# Reading a nanobody interface on Immunity protein 40

The nanobody studied here covers a mostly helical surface of an Immunity protein 40 domain-containing protein from Pseudomonas, where hydrophobic side chains lie among charged ones.

Target: MVIFWSEEIDAILDAGDSLESSGVRNWALTPVQAIDAIVRLSDAGVAILGGDVYVLGLGHVEQDYNSWFCNKDNFESEADFVVRSALEAREYVECYGVSNDGVFFALVPRA

Starting nanobody: QVQLQESGGGLVQAGGSLRLSCAASGNLFSLPAVGWYRQAPGKEREFVAAIFRDGDTYYADSVKGRFTISRDNAKNTVYLQMNSLKPEDTAVYYCASKARGYWGQGTQVTVSS

Structure prediction before any mutation:
């Protein structure tokens, strides 16, 4: 079994489609899958450092070159960072529309 | 395009309460979430609380149990009820839709000891 992040994190993220065929050790999540994964990562105490956007093109997902990042602030506790990074990731995903079936997200957990 | 404007700041003694308002000039539902952030002099801006369009709320640990974020869709306004205020809550408070890059101008909250 190939682990990308950790057994726990991979078990959350593997709801999406593997990006290994594109040379990426991650999964492409629909907006609904991404929001569910964000909640589960936050519940597990895992911060989200950002993510990459993929779009459906020519019968496969491909990188859209849009991304976001979320760095821990100075003096911010780890627990506060987990909460803030989850809300920022969710807000970014929801900007694309929860019902948008042409967009996918690869989340970058703090492993 | 949505503009955000804070109001309700002021001077209050420790233990007191204030209610901040964030009025939106456009449709509040076009924003997935609206949050409150604060910045004390010489410090970085920090997250306080956020409310999503579906009503889910998030809070920083330092304000949990004392602050309540809420939304009134009819008034196109987000509120931050701040109870049991402490001197360390002194800051300029901003409302924002961070993913859209929309920020208000800020409202000063000063908590005296």

Numbering is sequential along each chain. All structures and outcomes are computed predictions, untested by experiment.

At the start, the binder's CDR2 and framework F47 cover target V83, R84, L87 and R90, while CDR1 and CDR3 meet the stretch from target E88 to C95. Each variant is compared with the working design, the best so far.

## Y58R

Is Y58R expected to keep, gain or lose binding?

Result: Likely to lose a great deal. The CDR2 tyrosine rests against target V83 and L87, whereas the arginine variant cannot be placed reliably. A charge probably suits this hydrophobic patch poorly.

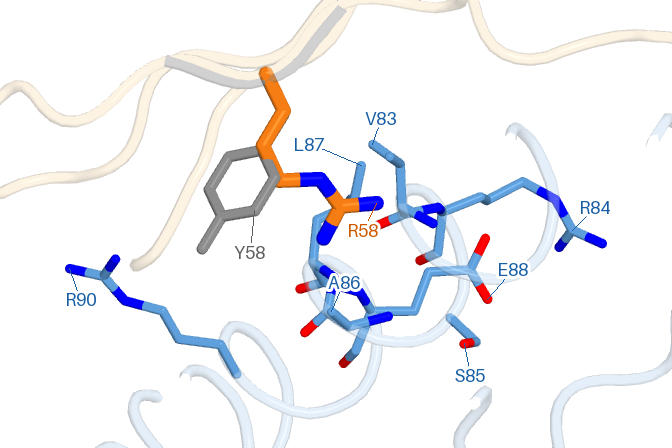
Y58R overlaid on the earlier pose near target V83, L87 and R90, with the old side chain gray, the new orange and target residues blue. Here and below, any dashes link polar atoms that lie close in one sampled model; some don't hold up in repeat predictions, and the text doesn't count them.

## A99R

Will A99R let the binder engage the target more strongly?

Result: No, less strongly, by prediction. This CDR3 position keeps its contacts with target E91 and now reaches target Y92 and C95. However, binder K98 stops packing against target E88, so the longer side chain may disturb its neighbor.

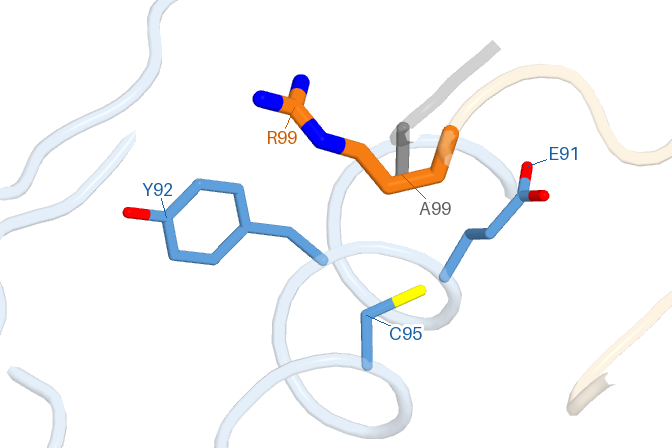
A99R with target E91, Y92 and C95.

## S97K

Does S97K make the modelled association less stable?

Result: Yes, much less stable. The CDR3 serine only grazes target E91, and with lysine no dependable pose emerges. Despite the opposite charge nearby, there may be too little room.

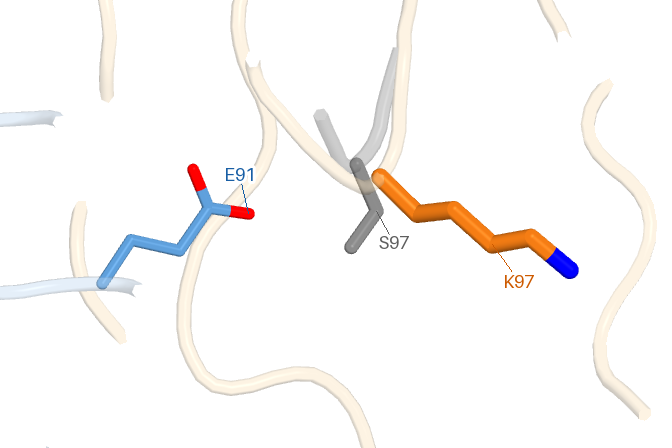
S97K overlaid on the earlier pose, beside target E91.

## F52L + A99V

True or false: F52L + A99V is predicted to bind less tightly than the working design.

Result: False; it binds more tightly in the model, and both substitutions are carried forward. In CDR2, phenylalanine touches target L87, R90, E91 and E94, while leucine keeps only R90. Valine adds target Y92, but binder positions 98 and 99 lose their backbone hydrogen bonds to target E91. Binder R53 gains a hydrogen bond to target E94's backbone. Neither substitution can be credited alone.

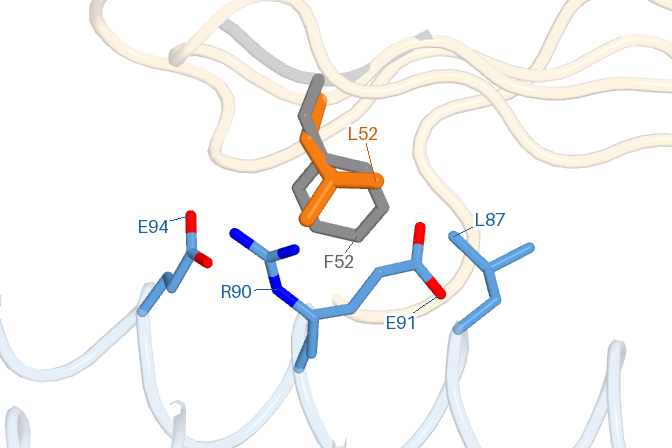
F52L with target L87, R90, E91 and E94.

## Y58L

Should we expect Y58L to keep, gain or lose binding?

Result: A large loss is likely. Leucine still meets target V83 and L87 but gives up the tyrosine's contact with target A86. Hydrophobicity alone seems insufficient; the broad ring probably matters.

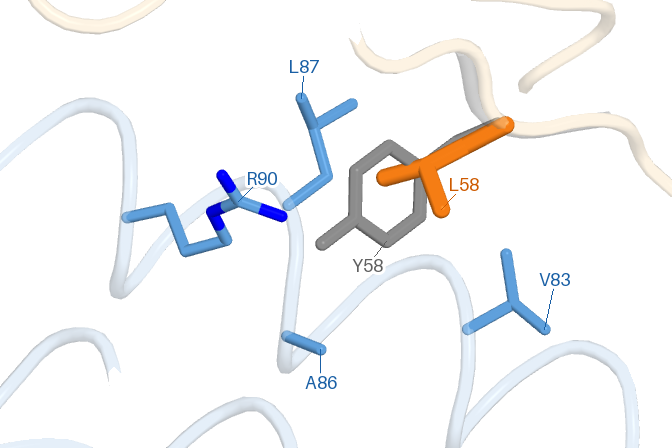
Y58L with target V83, A86, L87 and R90.

## Y59F

Will Y59F strengthen the binder's hold?

Result: Yes, the predicted hold is stronger, and Y59F joins the working design. With or without its hydroxyl, this CDR2 residue hardly reaches target V83, so the contacts do not explain the gain.

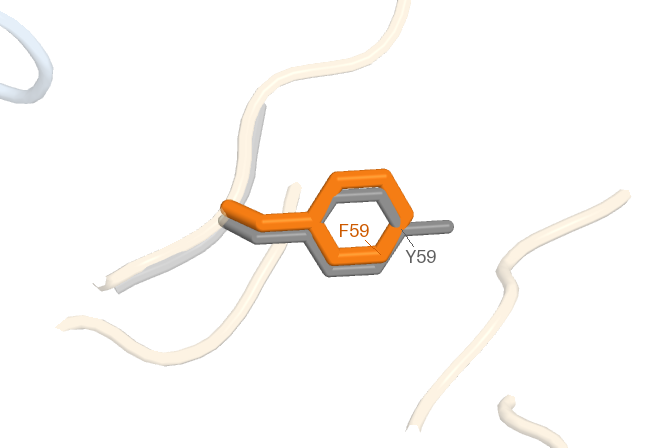
Y59F, with no target residue close enough to draw.

## D54I

Does D54I destabilize the predicted complex?

Result: Yes, severely. The CDR2 aspartate forms a salt bridge with target R90, though it also lies near the like charge of target E94. Isoleucine leaves the pose uncertain, suggesting that the bridge outweighs the repulsion.

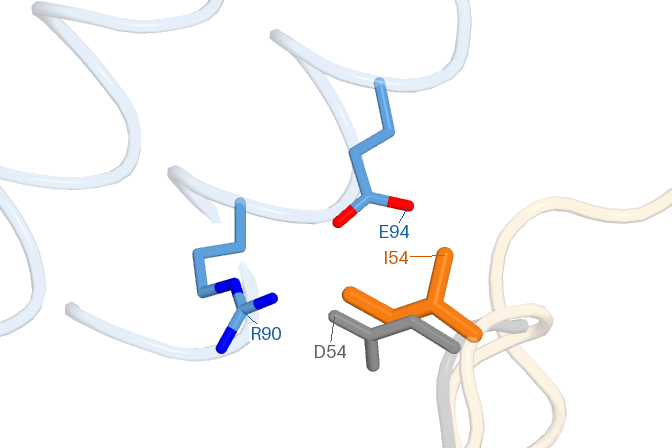
D54I with target R90 and E94.

## S97K

True or false: on the current working design, S97K is expected to bind less tightly.

Result: True, far less tightly in the model. Replacing the serine at the edge of target E91 again yields no trustworthy pose. The intervening substitutions apparently do nothing to accommodate lysine.

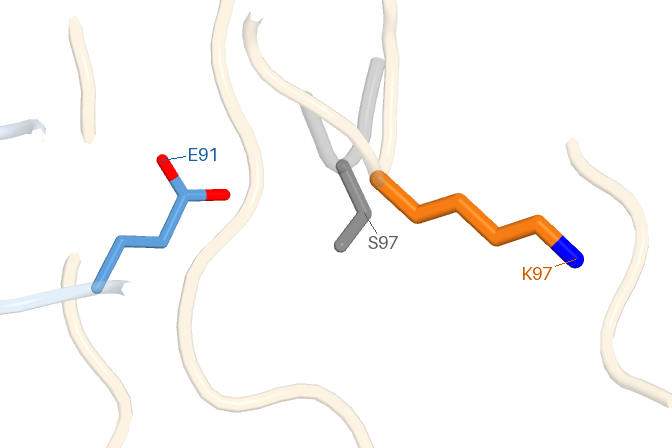
S97K superimposed on the earlier pose, near target E91.

## D56S

Is D56S likely to keep, gain or lose binding?

Result: Likely to keep it, and the working design stays unchanged. In CDR2, a hydrogen bond replaces the salt bridge to target R90. Binder R53 loses its bond to target E94, while binder D54 no longer sits near that like charge. A neutral polar partner seems adequate here.

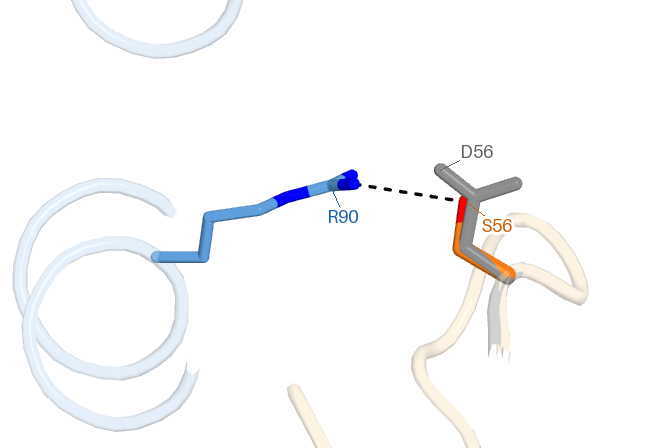
D56S with target R90.

## K98Y + V99F

Will K98Y + V99F give stronger engagement?

Result: No, the prediction is far weaker. In CDR3, lysine forms a salt bridge with target E88, and valine lies against target E91, Y92 and C95. With both aromatics, the binder has no reliable placement. Lost charge, added bulk or both could be responsible.

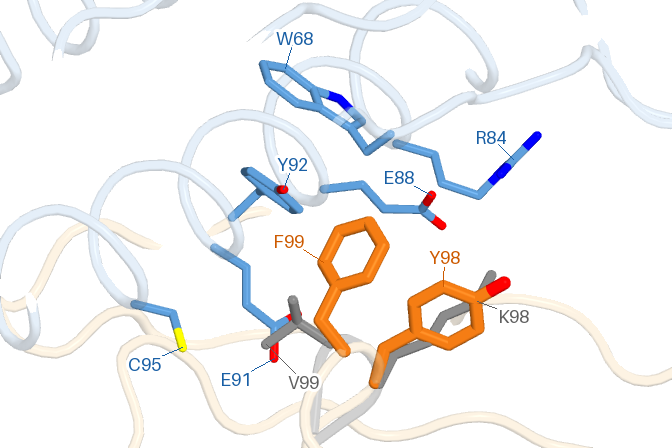
K98Y + V99F with target R84, E88, E91, Y92 and C95.

## K98E

Does K98E make the computed association less stable?

Result: Yes, by a wide margin. The salt bridge to target E88 gives way to a negative charge near both target E88 and E91. The pose shifts, parting binder E46 from target F75 and binder R100 from target C95. Repulsion is the likely cause.

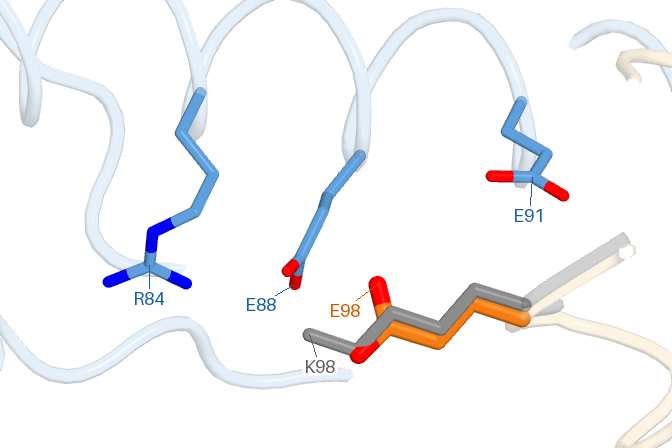
K98E with target R84, E88 and E91.

## A50M + D56E

True or false: A50M + D56E binds less tightly in the model.

Result: True, predicted binding is much weaker. In CDR2, the alanine sits against target L87 and the aspartate pairs with target R90. Lengthening both leaves no convincing pose. Crowding is plausible, but the two effects cannot be separated.

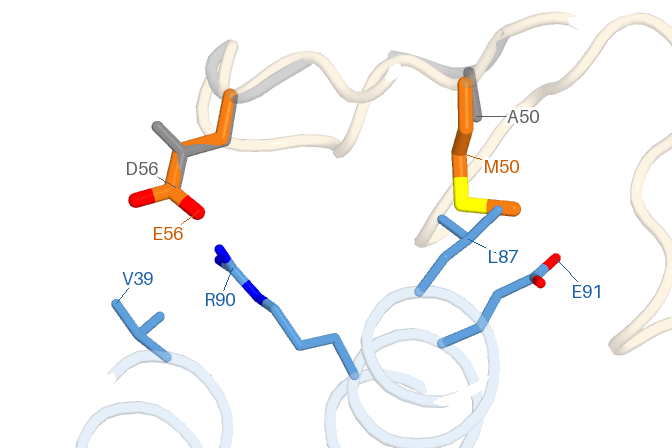
A50M + D56E overlaid on the earlier pose, with target L87, R90 and E91.

## V99Y

Would you expect V99Y to keep, gain or lose binding?

Result: Likely to lose binding. Tyrosine adds hydrogen bonds to target E88 and, through the backbone, E91. Yet it gives up target C95, and binder E44 leaves target F75. Like arginine, it may be too large here.

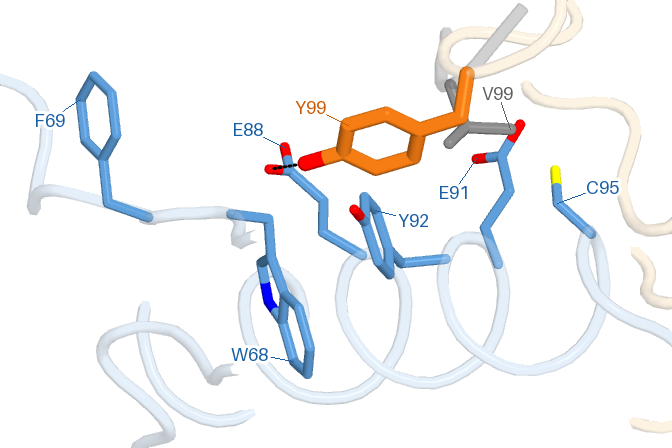
V99Y with target E88, E91, Y92 and C95.

## A50G

Will A50G let the binder grip more strongly?

Result: Yes, more strongly in the model, and A50G is carried forward. Glycine scarcely touches target L87, and binder R53 loses its bond to target E94, but binder S97 gains a hydrogen bond to target E91. Removing the methyl group may let the surfaces settle together.

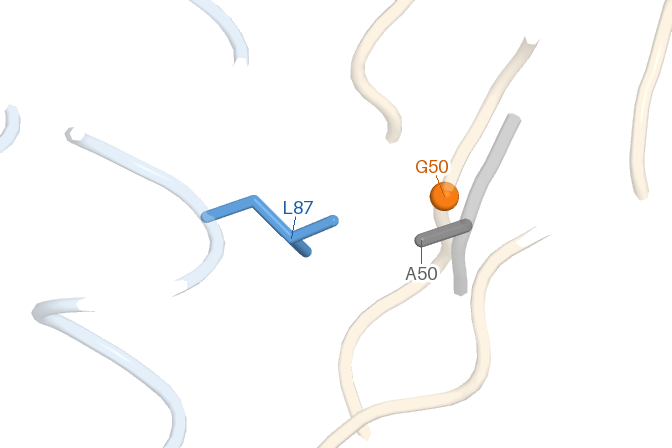
A50G with target L87.

## S97N

Does S97N lower the predicted stability of the association?

Result: Yes, it does. Asparagine loses the serine's hydrogen bond to target E91, and binder P32 in CDR1 lifts away from target E91, E94 and C95. As with lysine, size is a plausible problem.

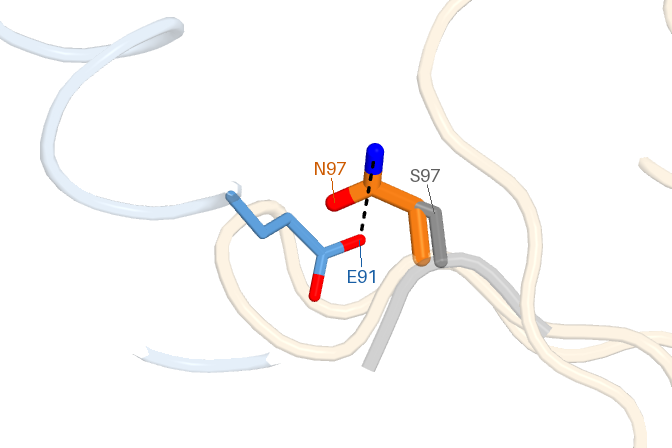
S97N with target E91.

## A33Y

True or false: A33Y is expected to bind less tightly than the working design.

Result: True, with a steep predicted drop. The CDR1 alanine fits against target E91, while tyrosine leaves the binder's position unresolved. The gap probably cannot hold a ring.

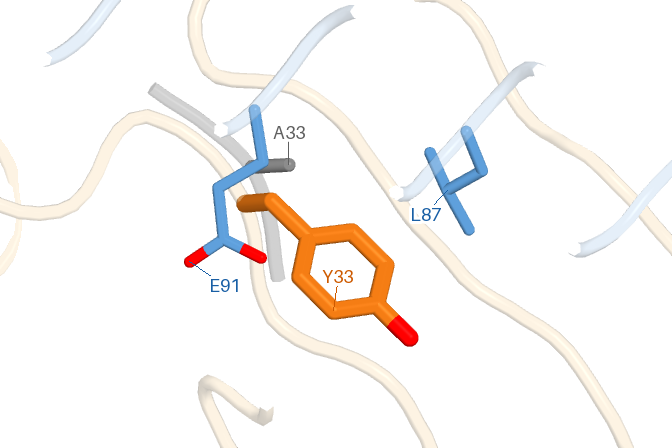
A33Y with target L87 and E91.

## L52Q

Is L52Q expected to keep, gain or lose binding?

Result: Likely to lose it substantially. Glutamine touches target L87 and R90, just as leucine now does. Binder A33 gains target L87, but binder Y58 loses target A86 and binder E46 loses target F75. A polar amide may be costly against a hydrophobic surface.

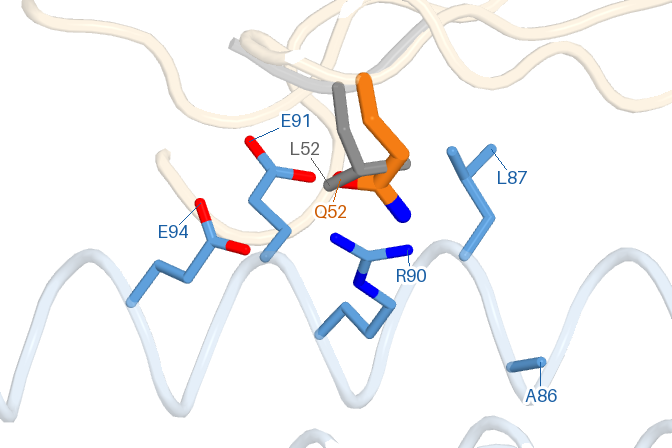
L52Q with target A86, L87 and R90.

## G50L + R100D

Will G50L + R100D let the binder engage more strongly?

Result: No, modelled engagement is far weaker, with no credible pose. Leucine adds bulk beside target L87, while aspartate replaces the CDR3 arginine resting on target C95, bringing negative charge toward an acidic stretch. Either could be at fault.

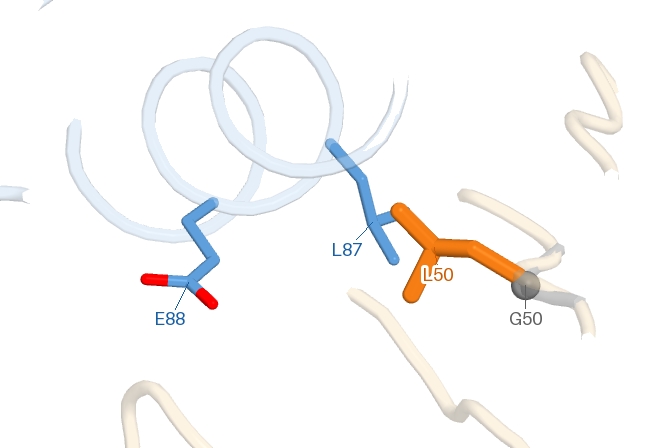
G50L + R100D overlaid on the earlier pose, with target L87 and E88.

## What this target wants

The best design carries A50G + F52L + Y59F + A99V. Its interface is confidently modelled, and its predicted binding is far better than the starting nanobody's.

Final nanobody: QVQLQESGGGLVQAGGSLRLSCAASGNLFSLPAVGWYRQAPGKEREFVAGILRDGDTYFADSVKGRFTISRDNAKNTVYLQMNSLKPEDTAVYYCASKVRGYWGQGTQVTVSS

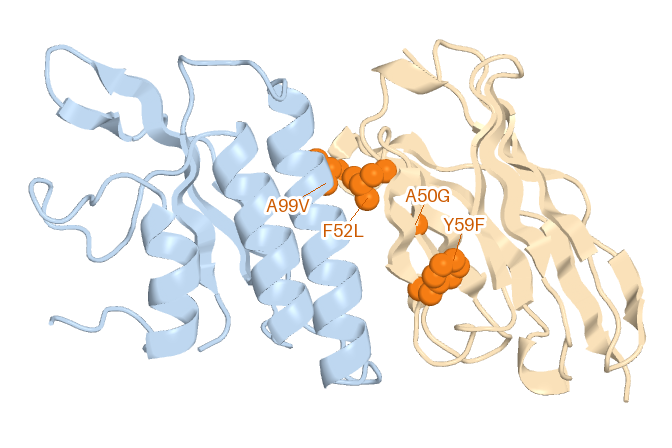
The final complex, target pale blue and binder pale orange, with side chains that differ from the start as orange spheres.

The predictions favor hydrophobic cover for target V83, A86 and L87, supplied by binder F47, L52 and especially the ring of Y58, which also hydrogen-bonds to target R90. They favor phenylalanine at binder 59, for reasons the contacts leave unclear.

Around that patch, they favor matched charges: binder D54 against target R90, and binder K98 against target E88. Binder 56 accepts aspartate or serine as a partner for target R90.

Near target L87 and E91, they favor small binder residues: alanine at 33, glycine at 50 and a hydrogen-bonding serine at 97. Compact valine suits binder 99, while binder P32 and R100 cover target C95.

The changes to avoid, on these predictions, are extra bulk at binder 33, 97 or 99, a polar amide at 52, loss of the ring at 58, a hydrophobic replacement at 54 and negative charge at 98.